# Swaps in a minibinder against a MoaD/ThiS family protein

The target was a MoaD/ThiS family protein from Candidatus Verstraetearchaeota.

Target sequence: MGKVTVKFYQDIRDAAGVPSVEIEIEGPTPLTFFLENLAGRFERLKPLLGSLQTERAAAIVLVNGRAPIPISSAVLVGGEEISILPMVEGG

Starting binder: GKKYKVVPIANEDPSDPEISLELAELLERSLNRVTSTYSDIVFVFRVGGNIFYGIFDLEKIKSSADVIFRDLNNREYNFKITLIDQ

The predicted pose of the binder on its target:
């Protein structure tokens, strides 16, 4: 059993209603499955998280500060920090 | 309000100097537009068809700090941020 910390940033934080949450997992959990459950828990995040594996993703997900390559390859075992960043074009 | 200067830093891995310069300019402009004192601020930039991201704690920049931007392949681009006006 392990804890995963999820940090929400800027517009994602506004949609989540909290700056962070800790979620317990019972064993190795694919990141994509974890994110689906997260979207089930935070209804306002569903539109932001529903496009993560598309070219029109509204958010970027980091595991321990780094982008998983690809997102479908990441498996959480407990102790990770997930950061969910809004996709904002610069310049 | 606070003003910042951003310059690229050489690192072990060769970086594209045009991308590093463009990122520095974008980051500098973005930092100087921030009107809040958020302790964790996120910038995501699209440059040359690539996405670059960085997370910053502006409260920890007392005089200067080294920061890292990464592309989605986790290639690192290093910058020094200096607080030049308060």
């Amino acid at each position: 059993m392990g804890k995963v910390t999820v940090k929400f940033y800027q517009d994602i934080r506004d949609a989540a209603g909290v700056p962070s949450v800790e979620i317990e997992i019972e064993g190795p959990t694919p990141l994509t499955f974890f994110l689906e459950n997260l979207a089930g828990r935070f209804e306002r995040l569903k539109p932001l998280l529903g496009s993560l594996q598309t070219e029109r993703a509204a958010a970027i997900v980091l595991v321990n500060g780094r982008a998983p390559i690809p997102i479908s390859s990441a498996v959480l075992v407990g102790g990770e920090e997930i950061s969910i960043l809004p996709m904002v074009e610069g310049g | 309000g606070k003003k910042y200067k951003v310059v690229p830093i050489a690192n072990e891995d060769p970086s594209d100097p045009e991308i590093s310069l463009e990122l520095a300019e974008l980051l500098e402009r973005s930092l100087n537009r921030v009107t809040s004192t958020y302790s964790d601020i996120v910038f995501v930039f699209r440059v040359g068809g690539n996405i670059f991201y960085g997370i910053f704690d502006l409260e920890k920049i007392k005089s200067s700090a080294d920061v890292i931007f990464r592309d989605l392949n986790n290639r690192e681009y290093n910058f020094k941020i200096t607080l030049i006006d308060q």

All structures and binding effects described here were computed, and none was measured.

## The binder's sheet and the target's Tyr9 and C-terminal strand

The first mutant combined p.Phe45Asn, p.Arg70Glu and p.Leu72Lys. In the starting binder, Phe45 on strand 2 lay against target Gly90, Arg70 on strand 4 sat near the like-charged target Arg66, and loop residue Leu72 grazed target Ile60, Ala67 and Ile69. In simulations of the complex, the mutant was predicted to bind less favorably than its parent, the starting design. It could not be placed reliably on the target, so its contacts were unknown. Losing two hydrophobic side chains may have outweighed any relief of charge repulsion.

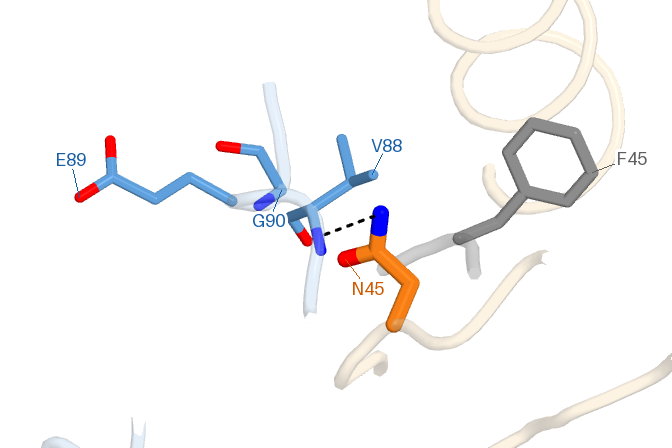
The p.Phe45Asn swap near target Val88, Glu89 and Gly90, with the old side chain gray, the new one orange and target residues blue. The close-ups each come from a single predicted structure, whose polar contacts are dashed; the description keeps to bonds found in a majority of the models.

The swap p.Ile51Val shortened a strand 3 side chain that rested on target Met87. The mutant was expected to bind about as avidly as the parent, which was retained. Val51 still reached Met87, and binder Val44 now met it too, so the missing carbon seemed dispensable.

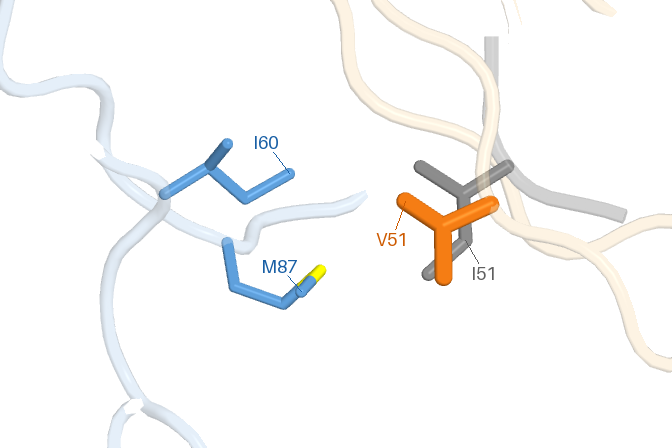
The p.Ile51Val swap beside target Ile60 and Met87.

Next came p.Thr37Lys with p.Val42Gly. Binder Thr37, in a loop, had no lasting contact, while Val42 on strand 2 touched target Tyr9 and Leu85 and hydrogen-bonded through its backbone to Gln10. Assessed for binding to the target, the mutant was predicted to hold more strongly and became the parent. Lys37 found no regular partner, and Gly42 kept only the backbone bond. Binder Ile41 gained target Gln10 and binder Val44 gained Leu85 and Met87, while binder Tyr53 lost Leu85. Removing the valine may have let the strand settle closer, though neither swap was tested alone.

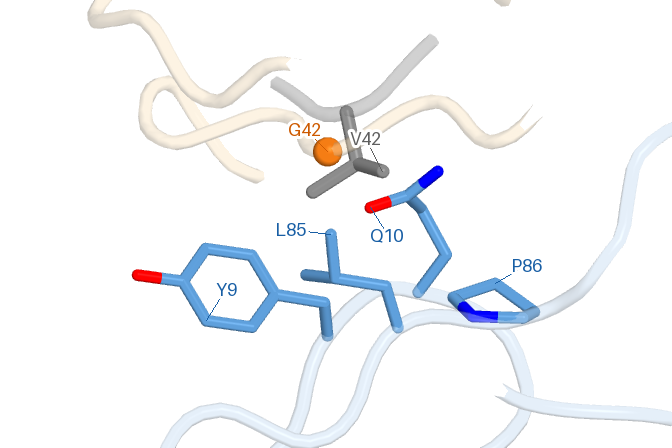
The p.Val42Gly swap among target Tyr9, Gln10, Leu85 and Pro86.

The swap p.Val34Tyr enlarged a binder loop residue that had no persistent contact with the target. Predicted affinity improved, and this mutant became the parent. Tyr34 brushed target Gln10, while binder Ile41 lost its hold there. The longer, polar-tipped side chain may have suited the glutamine, but so light a contact did not fully explain the gain.

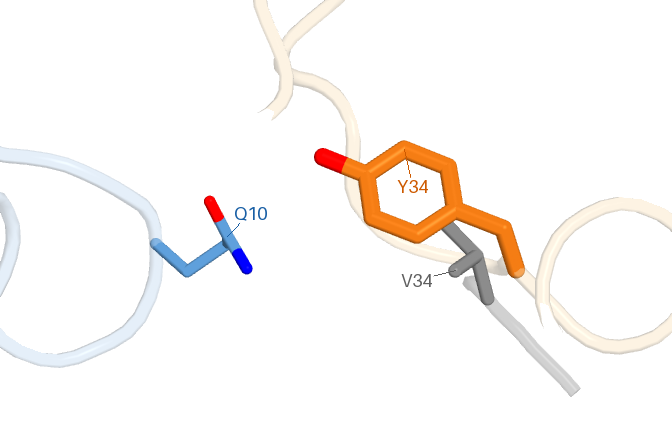
The p.Val34Tyr swap beside target Gln10.

One mutant carried p.Leu26Thr, p.Phe43His and p.Gly54Tyr. Binder Leu26 on helix 1 leaned on target Gly90, Phe43 on strand 2 skimmed Gln10 and Leu85, and Gly54 on strand 3 skimmed Leu85. With these swaps in place, modelled binding was far weaker than for the parent, and they were dropped. Thr26 lost Gly90, His43 met Gln10 and Val88, and Tyr54 still only grazed Leu85. Binder Ile41 regained Gln10 and Val44 gained a backbone bond to target Pro86, but binder Ile51 lost Met87 and Tyr53 lost Arg66. A bulky ring in place of glycine could have distorted the sheet.

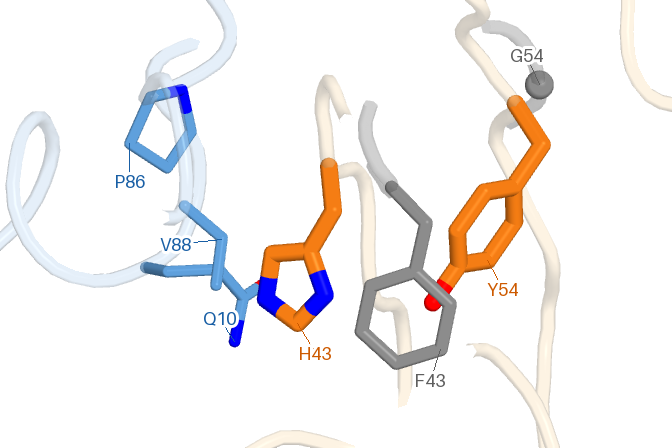
The p.Phe43His and p.Gly54Tyr swaps, with target Gln10, Pro86 and Val88.

The pair p.Gly42Arg and p.Arg46Asn altered strand 2, where Gly42 made its backbone bond to target Gln10 and Arg46 formed a salt bridge with target Glu89. In simulations, the mutant was predicted to bind far less favorably, and the parent stayed. No trustworthy bound arrangement emerged. An arginine might have crowded target Tyr9 and Leu85, and a neutral asparagine could not supply the salt bridge; either could have been responsible.

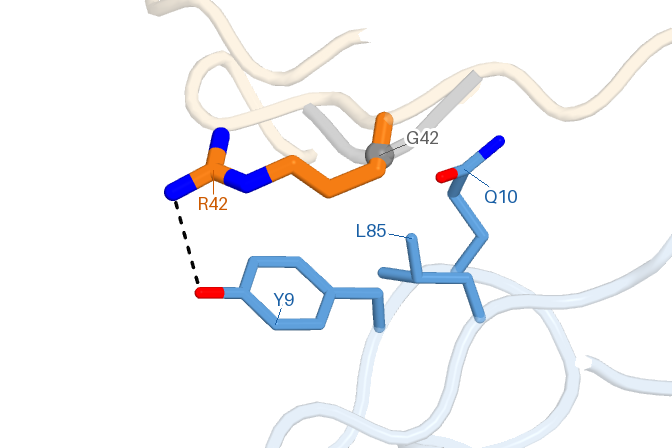
The p.Gly42Arg swap with target Tyr9, Gln10 and Leu85.

On binder helix 1, p.Ser30Val replaced a serine that had no regular target partner. The mutant was expected to bind about as avidly as the parent and was not kept. Val30 reached target Val88, but this small hydrophobic contact apparently added little.

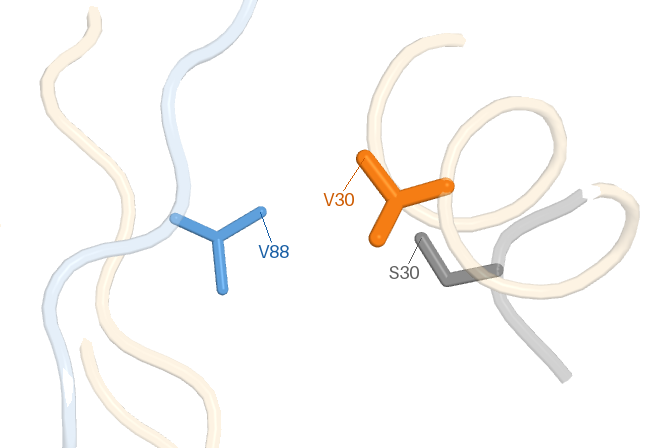
The p.Ser30Val swap beside target Val88.

The swap p.Val44Ala trimmed a strand 2 residue that lay against target Ile60, Leu85 and Met87 and shared a backbone hydrogen bond with Val88. This mutant was predicted to bind the target more strongly and became the parent. Ala44 gave up Leu85, kept the rest and added backbone pairing with target Pro86. Binder Ile41 met Gln10, Phe43 met Val88 and Arg46 bonded to the backbone of target Ala57, although binder Ile55 lost Leu62. The smaller side chain probably let the two strands approach and pair more fully.

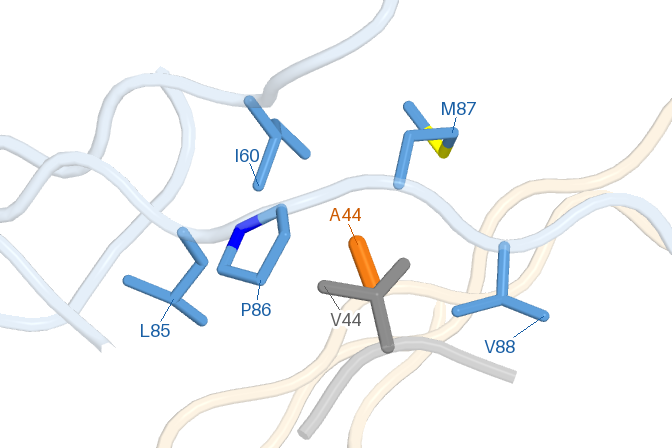
The p.Val44Ala swap among target Ile60, Leu85, Pro86, Met87 and Val88.

## The rim near the target's Arg66 and glycine tail

On binder strand 5, p.Asn74Gln lengthened a side chain that by then only brushed target Arg66. Computed affinity held steady, and the parent was retained. Gln74 hydrogen-bonded to Arg66, but such a bond at the rim may have been worth little more than the bonds to water it replaced.

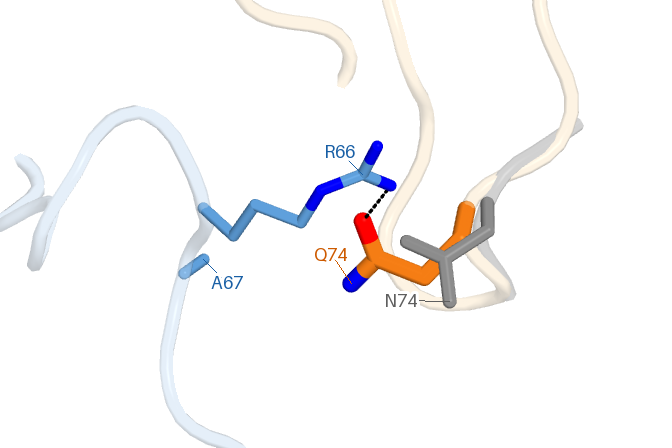
The p.Asn74Gln swap near target Arg66 and Ala67.

The swap p.Glu22Gln removed a charge from helix 1, where Glu22 grazed target Gly91. With it in place, predicted binding was about the same as for the parent, which stayed. Gln22 made no lasting contact, suggesting that the glutamate had contributed little.

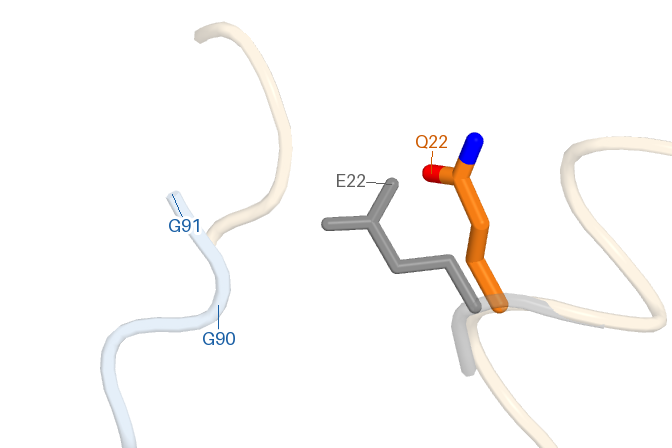
The p.Glu22Gln swap near target Gly90 and Gly91.

The swaps p.Glu59Asp and p.Asn74Gly changed a binder loop residue with no target partner and the asparagine that brushed target Arg66. In simulations, the mutant was predicted to bind about as favorably as the parent and was set aside. Neither new residue engaged the target. Binder Phe43 took over from Ile41 at target Gln10, and binder Tyr38 lost a hydrogen bond to target Asp14. Position 74 thus seemed to matter little, whether lengthened or stripped of its side chain.

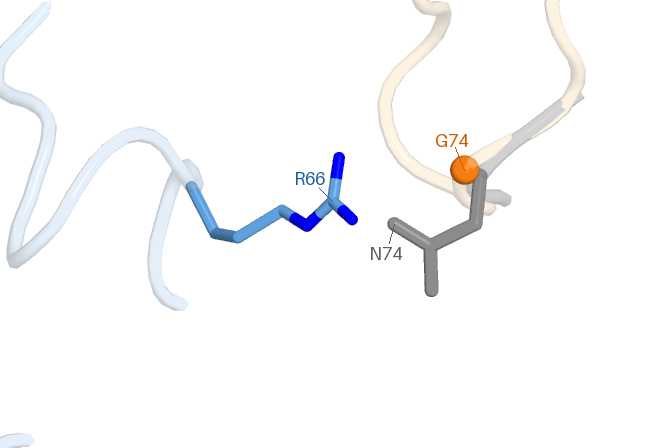
The p.Asn74Gly swap near target Arg66.

## Around the target's Gln10 and along the binder's helix

The next mutant joined p.Tyr34Leu, p.Gly42Ala and p.Leu58Phe. Binder Tyr34 now rested on target Gln10, Gly42 bonded to the same residue through its backbone, and loop residue Leu58 had no contact. The mutant was expected to bind less avidly than the parent and was dropped. Leu34 only skimmed Gln10, and Phe58 stayed clear of the target. Ala42 kept the backbone bond and touched target Tyr9 and Leu85, while binder Ile55 regained Leu62. Losing the tyrosine or refilling the space at position 42 could each have undone an earlier gain.

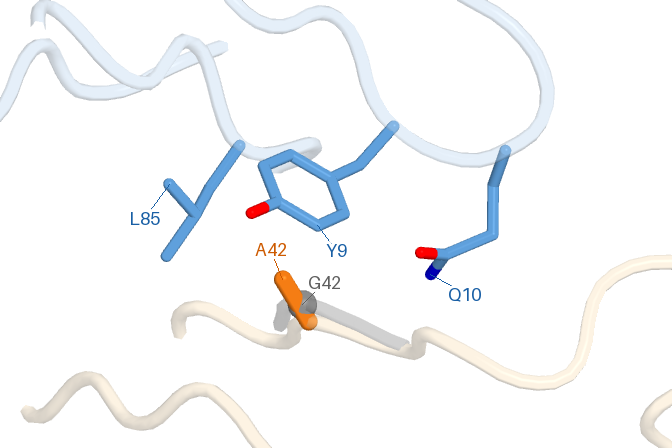
The p.Gly42Ala swap with target Tyr9, Gln10 and Leu85.

The swaps p.Leu26Glu, p.Lys37Pro and p.Phe45Tyr came together. In the parent, Leu26 lay against target Gly90, Lys37 had formed a salt bridge with target Asp14, and Phe45 covered target Val88. The mutant was predicted to bind the target about as strongly as the parent, which stayed. Glu26 kept Gly90 and bonded to the backbone of Gly91, Tyr45 kept Val88, and Pro37 lost the bridge. Binder Tyr34 and Phe43 gained contacts, including with target Gln10, while Tyr38 and Arg46 lost some. The gains and losses may have cancelled.

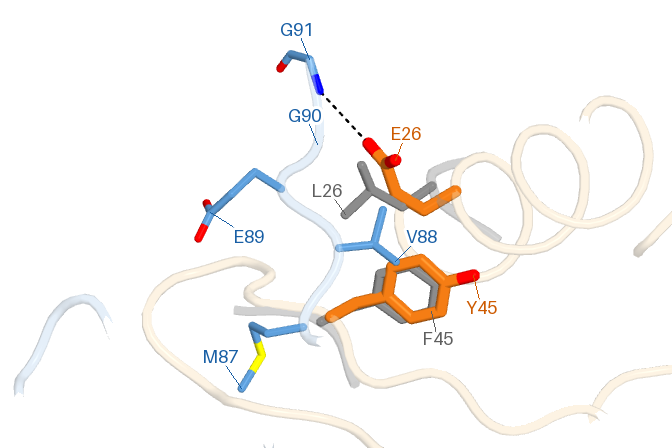
The p.Leu26Glu and p.Phe45Tyr swaps along target Met87, Val88, Glu89, Gly90 and Gly91.

The pair p.Leu27Ala and p.Thr35Ala shortened binder residues in helix 1 and the following loop, neither in regular contact with the target. Predicted affinity declined, and the parent was retained. The alanines made no contacts either, and binder Tyr38 even gained a bond to the backbone of target Gln10. The contacts did not explain the decline; weaker support within the binder was one possibility.

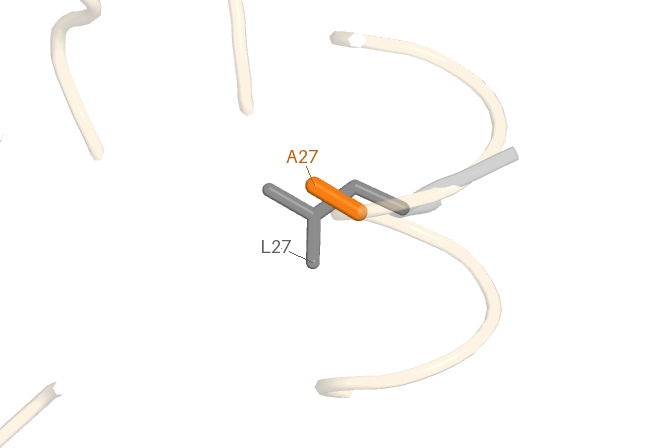
The p.Leu27Ala swap, with no target residue close enough to be drawn.

The swaps p.Tyr38Trp and p.Ile55Phe enlarged two binder side chains. Loop residue Tyr38 lay along target Arg13 and hydrogen-bonded to Asp14, while Ile55 on strand 3 touched target Tyr9 and Leu85. With both in place, modelled binding was weaker than for the parent, and they were dropped. Trp38 preserved the tyrosine's contacts, and Phe55 additionally reached target Leu62 and Ser83. However, binder Asp40 lost Tyr9 and Tyr53 lost Ile60, so the extra bulk may have displaced neighbors.

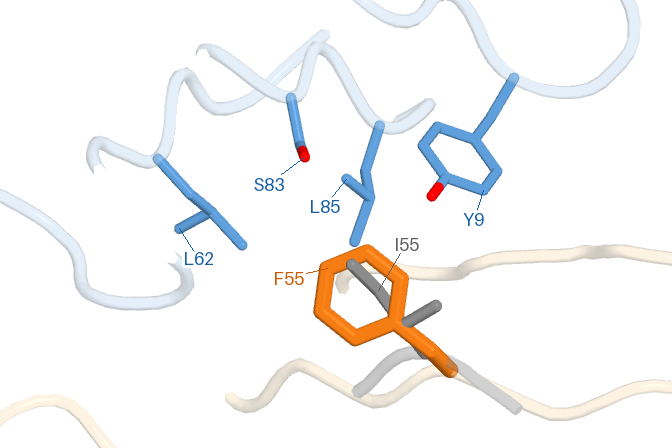
The p.Ile55Phe swap among target Tyr9, Leu62, Ser83 and Leu85.

On strand 2, p.Ile41Met replaced a branched side chain that rested on target Gln10. In simulations, the mutant was predicted to bind about as favorably as the parent and was not kept. Met41 grazed target Tyr9 and Gln10, binder Phe43 shifted its contact from Val88 to Gln10, and binder Tyr38 lost its bond to Asp14. Phe43 may have compensated for the looser contact.

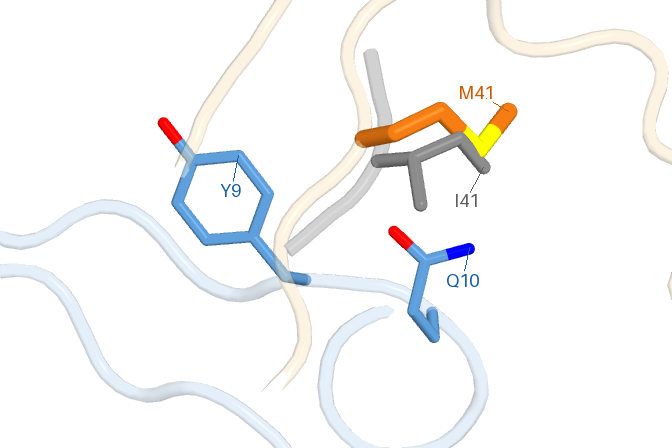
The p.Ile41Met swap beside target Tyr9 and Gln10.

The pair p.Glu22Met and p.Phe45Met changed the binder residues that brushed target Gly91 and covered target Val88, respectively. The mutant was expected to bind less avidly, and the parent stayed. Met22 had no lasting contact and Met45 only skimmed target Met87 and Val88, though binder Ile55 regained Leu62. Since glutamine had been tolerated at position 22, losing the ring at 45 seemed the likelier cause.

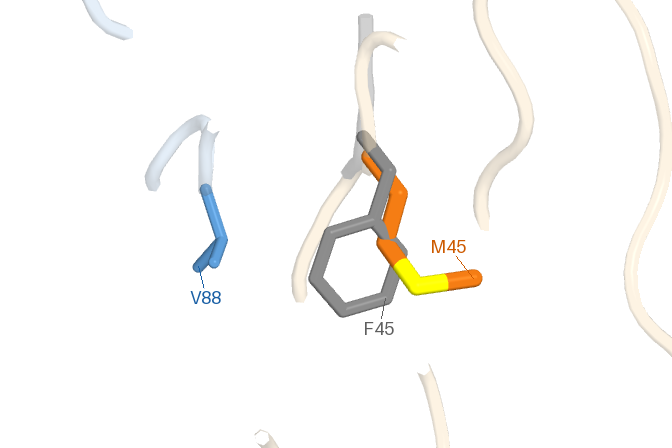
The p.Phe45Met swap beside target Val88.

The swap p.Leu23Ile altered a helix 1 residue with no persistent target contact. The mutant was predicted to bind the target about as strongly as the parent, which was retained. Ile23 also stayed off the target, and a new contact between binder Ile51 and target Ile60 apparently added little.

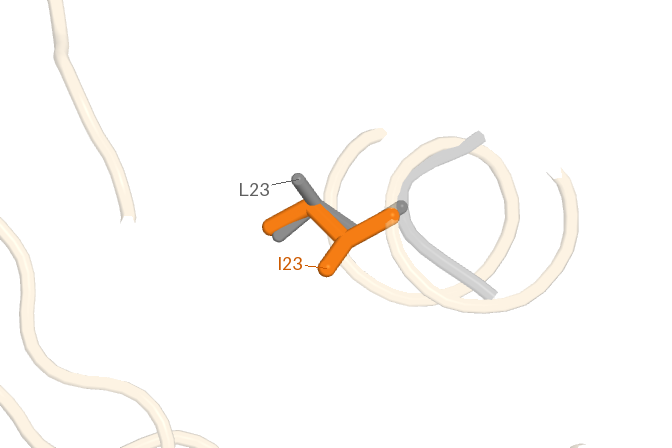
The p.Leu23Ile swap, with no target residue near enough to be shown.

Another mutant combined p.Glu22Lys, p.Ile41Tyr and p.Val47Ile. Binder Glu22 grazed target Gly91, Ile41 rested on Gln10, and Val47 on strand 2 grazed Gly90. Predicted affinity improved, and this mutant became the parent. Each new side chain made only light contact: Lys22 with Gly90, Tyr41 with Tyr9 and Gln10, and Ile47 with Gly90 and Gly91. Binder Gly48 gained backbone pairing with target Gly91, Tyr38 gained Pro19 but lost its bond to Asp14, and Phe43 traded Val88 for Gln10. Longer backbone pairing may have helped, as may a lysine near the target's acidic end, but no swap was isolated.

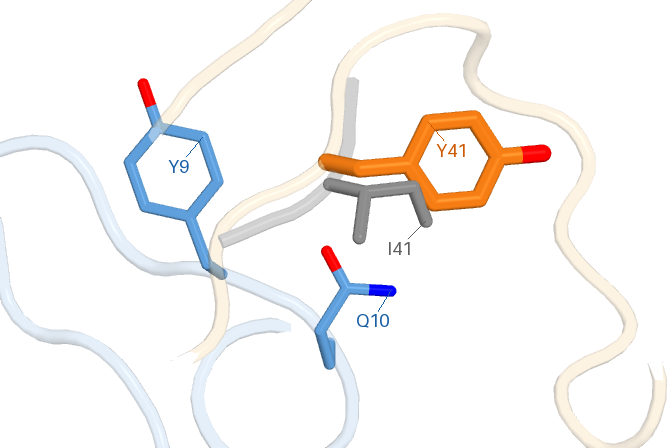
The p.Ile41Tyr swap beside target Tyr9 and Gln10.

## The interface as a whole

That last mutant was the best design overall, carrying p.Glu22Lys, p.Val34Tyr, p.Thr37Lys, p.Ile41Tyr, p.Val42Gly, p.Val44Ala and p.Val47Ile. It was predicted to bind far better than the starting binder, with a confidently modelled interface.

Final binder: GKKYKVVPIANEDPSDPEISLKLAELLERSLNRYTSKYSDYGFAFRIGGNIFYGIFDLEKIKSSADVIFRDLNNREYNFKITLIDQ

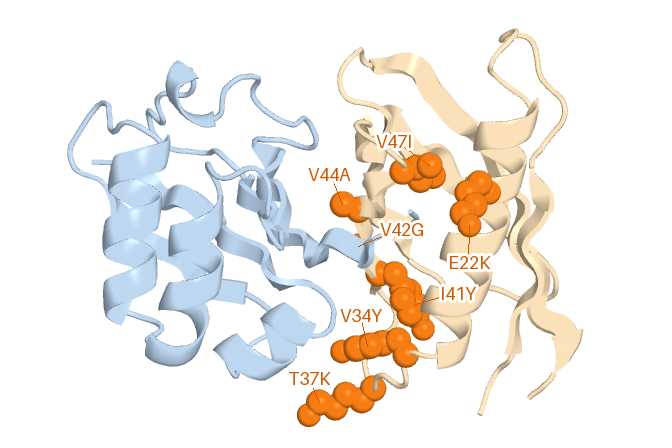
The whole final complex, with the target pale blue, the binder pale orange and side chains that differ from the start as orange spheres.

The predictions favored a binder strand lying close along the target's C-terminal stretch, with backbone bonds from binder Ala44, Arg46 and Gly48 to target Pro86, Val88, Gly90 and Gly91. Small residues suited that approach: alanine at binder position 44, which was tested alone, and probably glycine at 42. The best model also kept binder Arg46 paired with target Glu89 and an aromatic ring at 45 over target Val88.

Beside that strand, binder Ile51, Tyr53 and Ile55 covered the target's hydrophobic patch of Tyr9, Ile60, Leu62, Leu85 and Met87, with valine also tolerated at 51. Tyrosine was favored over valine at binder position 34, next to target Gln10, while binder Tyr38 and Asp40 engaged target Arg13. Added contacts from binder positions 30 and 74 brought no clear predicted benefit.

The predictions argued for avoiding added bulk at binder positions 42, 54 and 55, loss of the ring at 45 or the charge at 46, and trimming of Leu27 and Thr35. Each of those warnings came from mutants with several swaps, so none could be pinned on a single residue.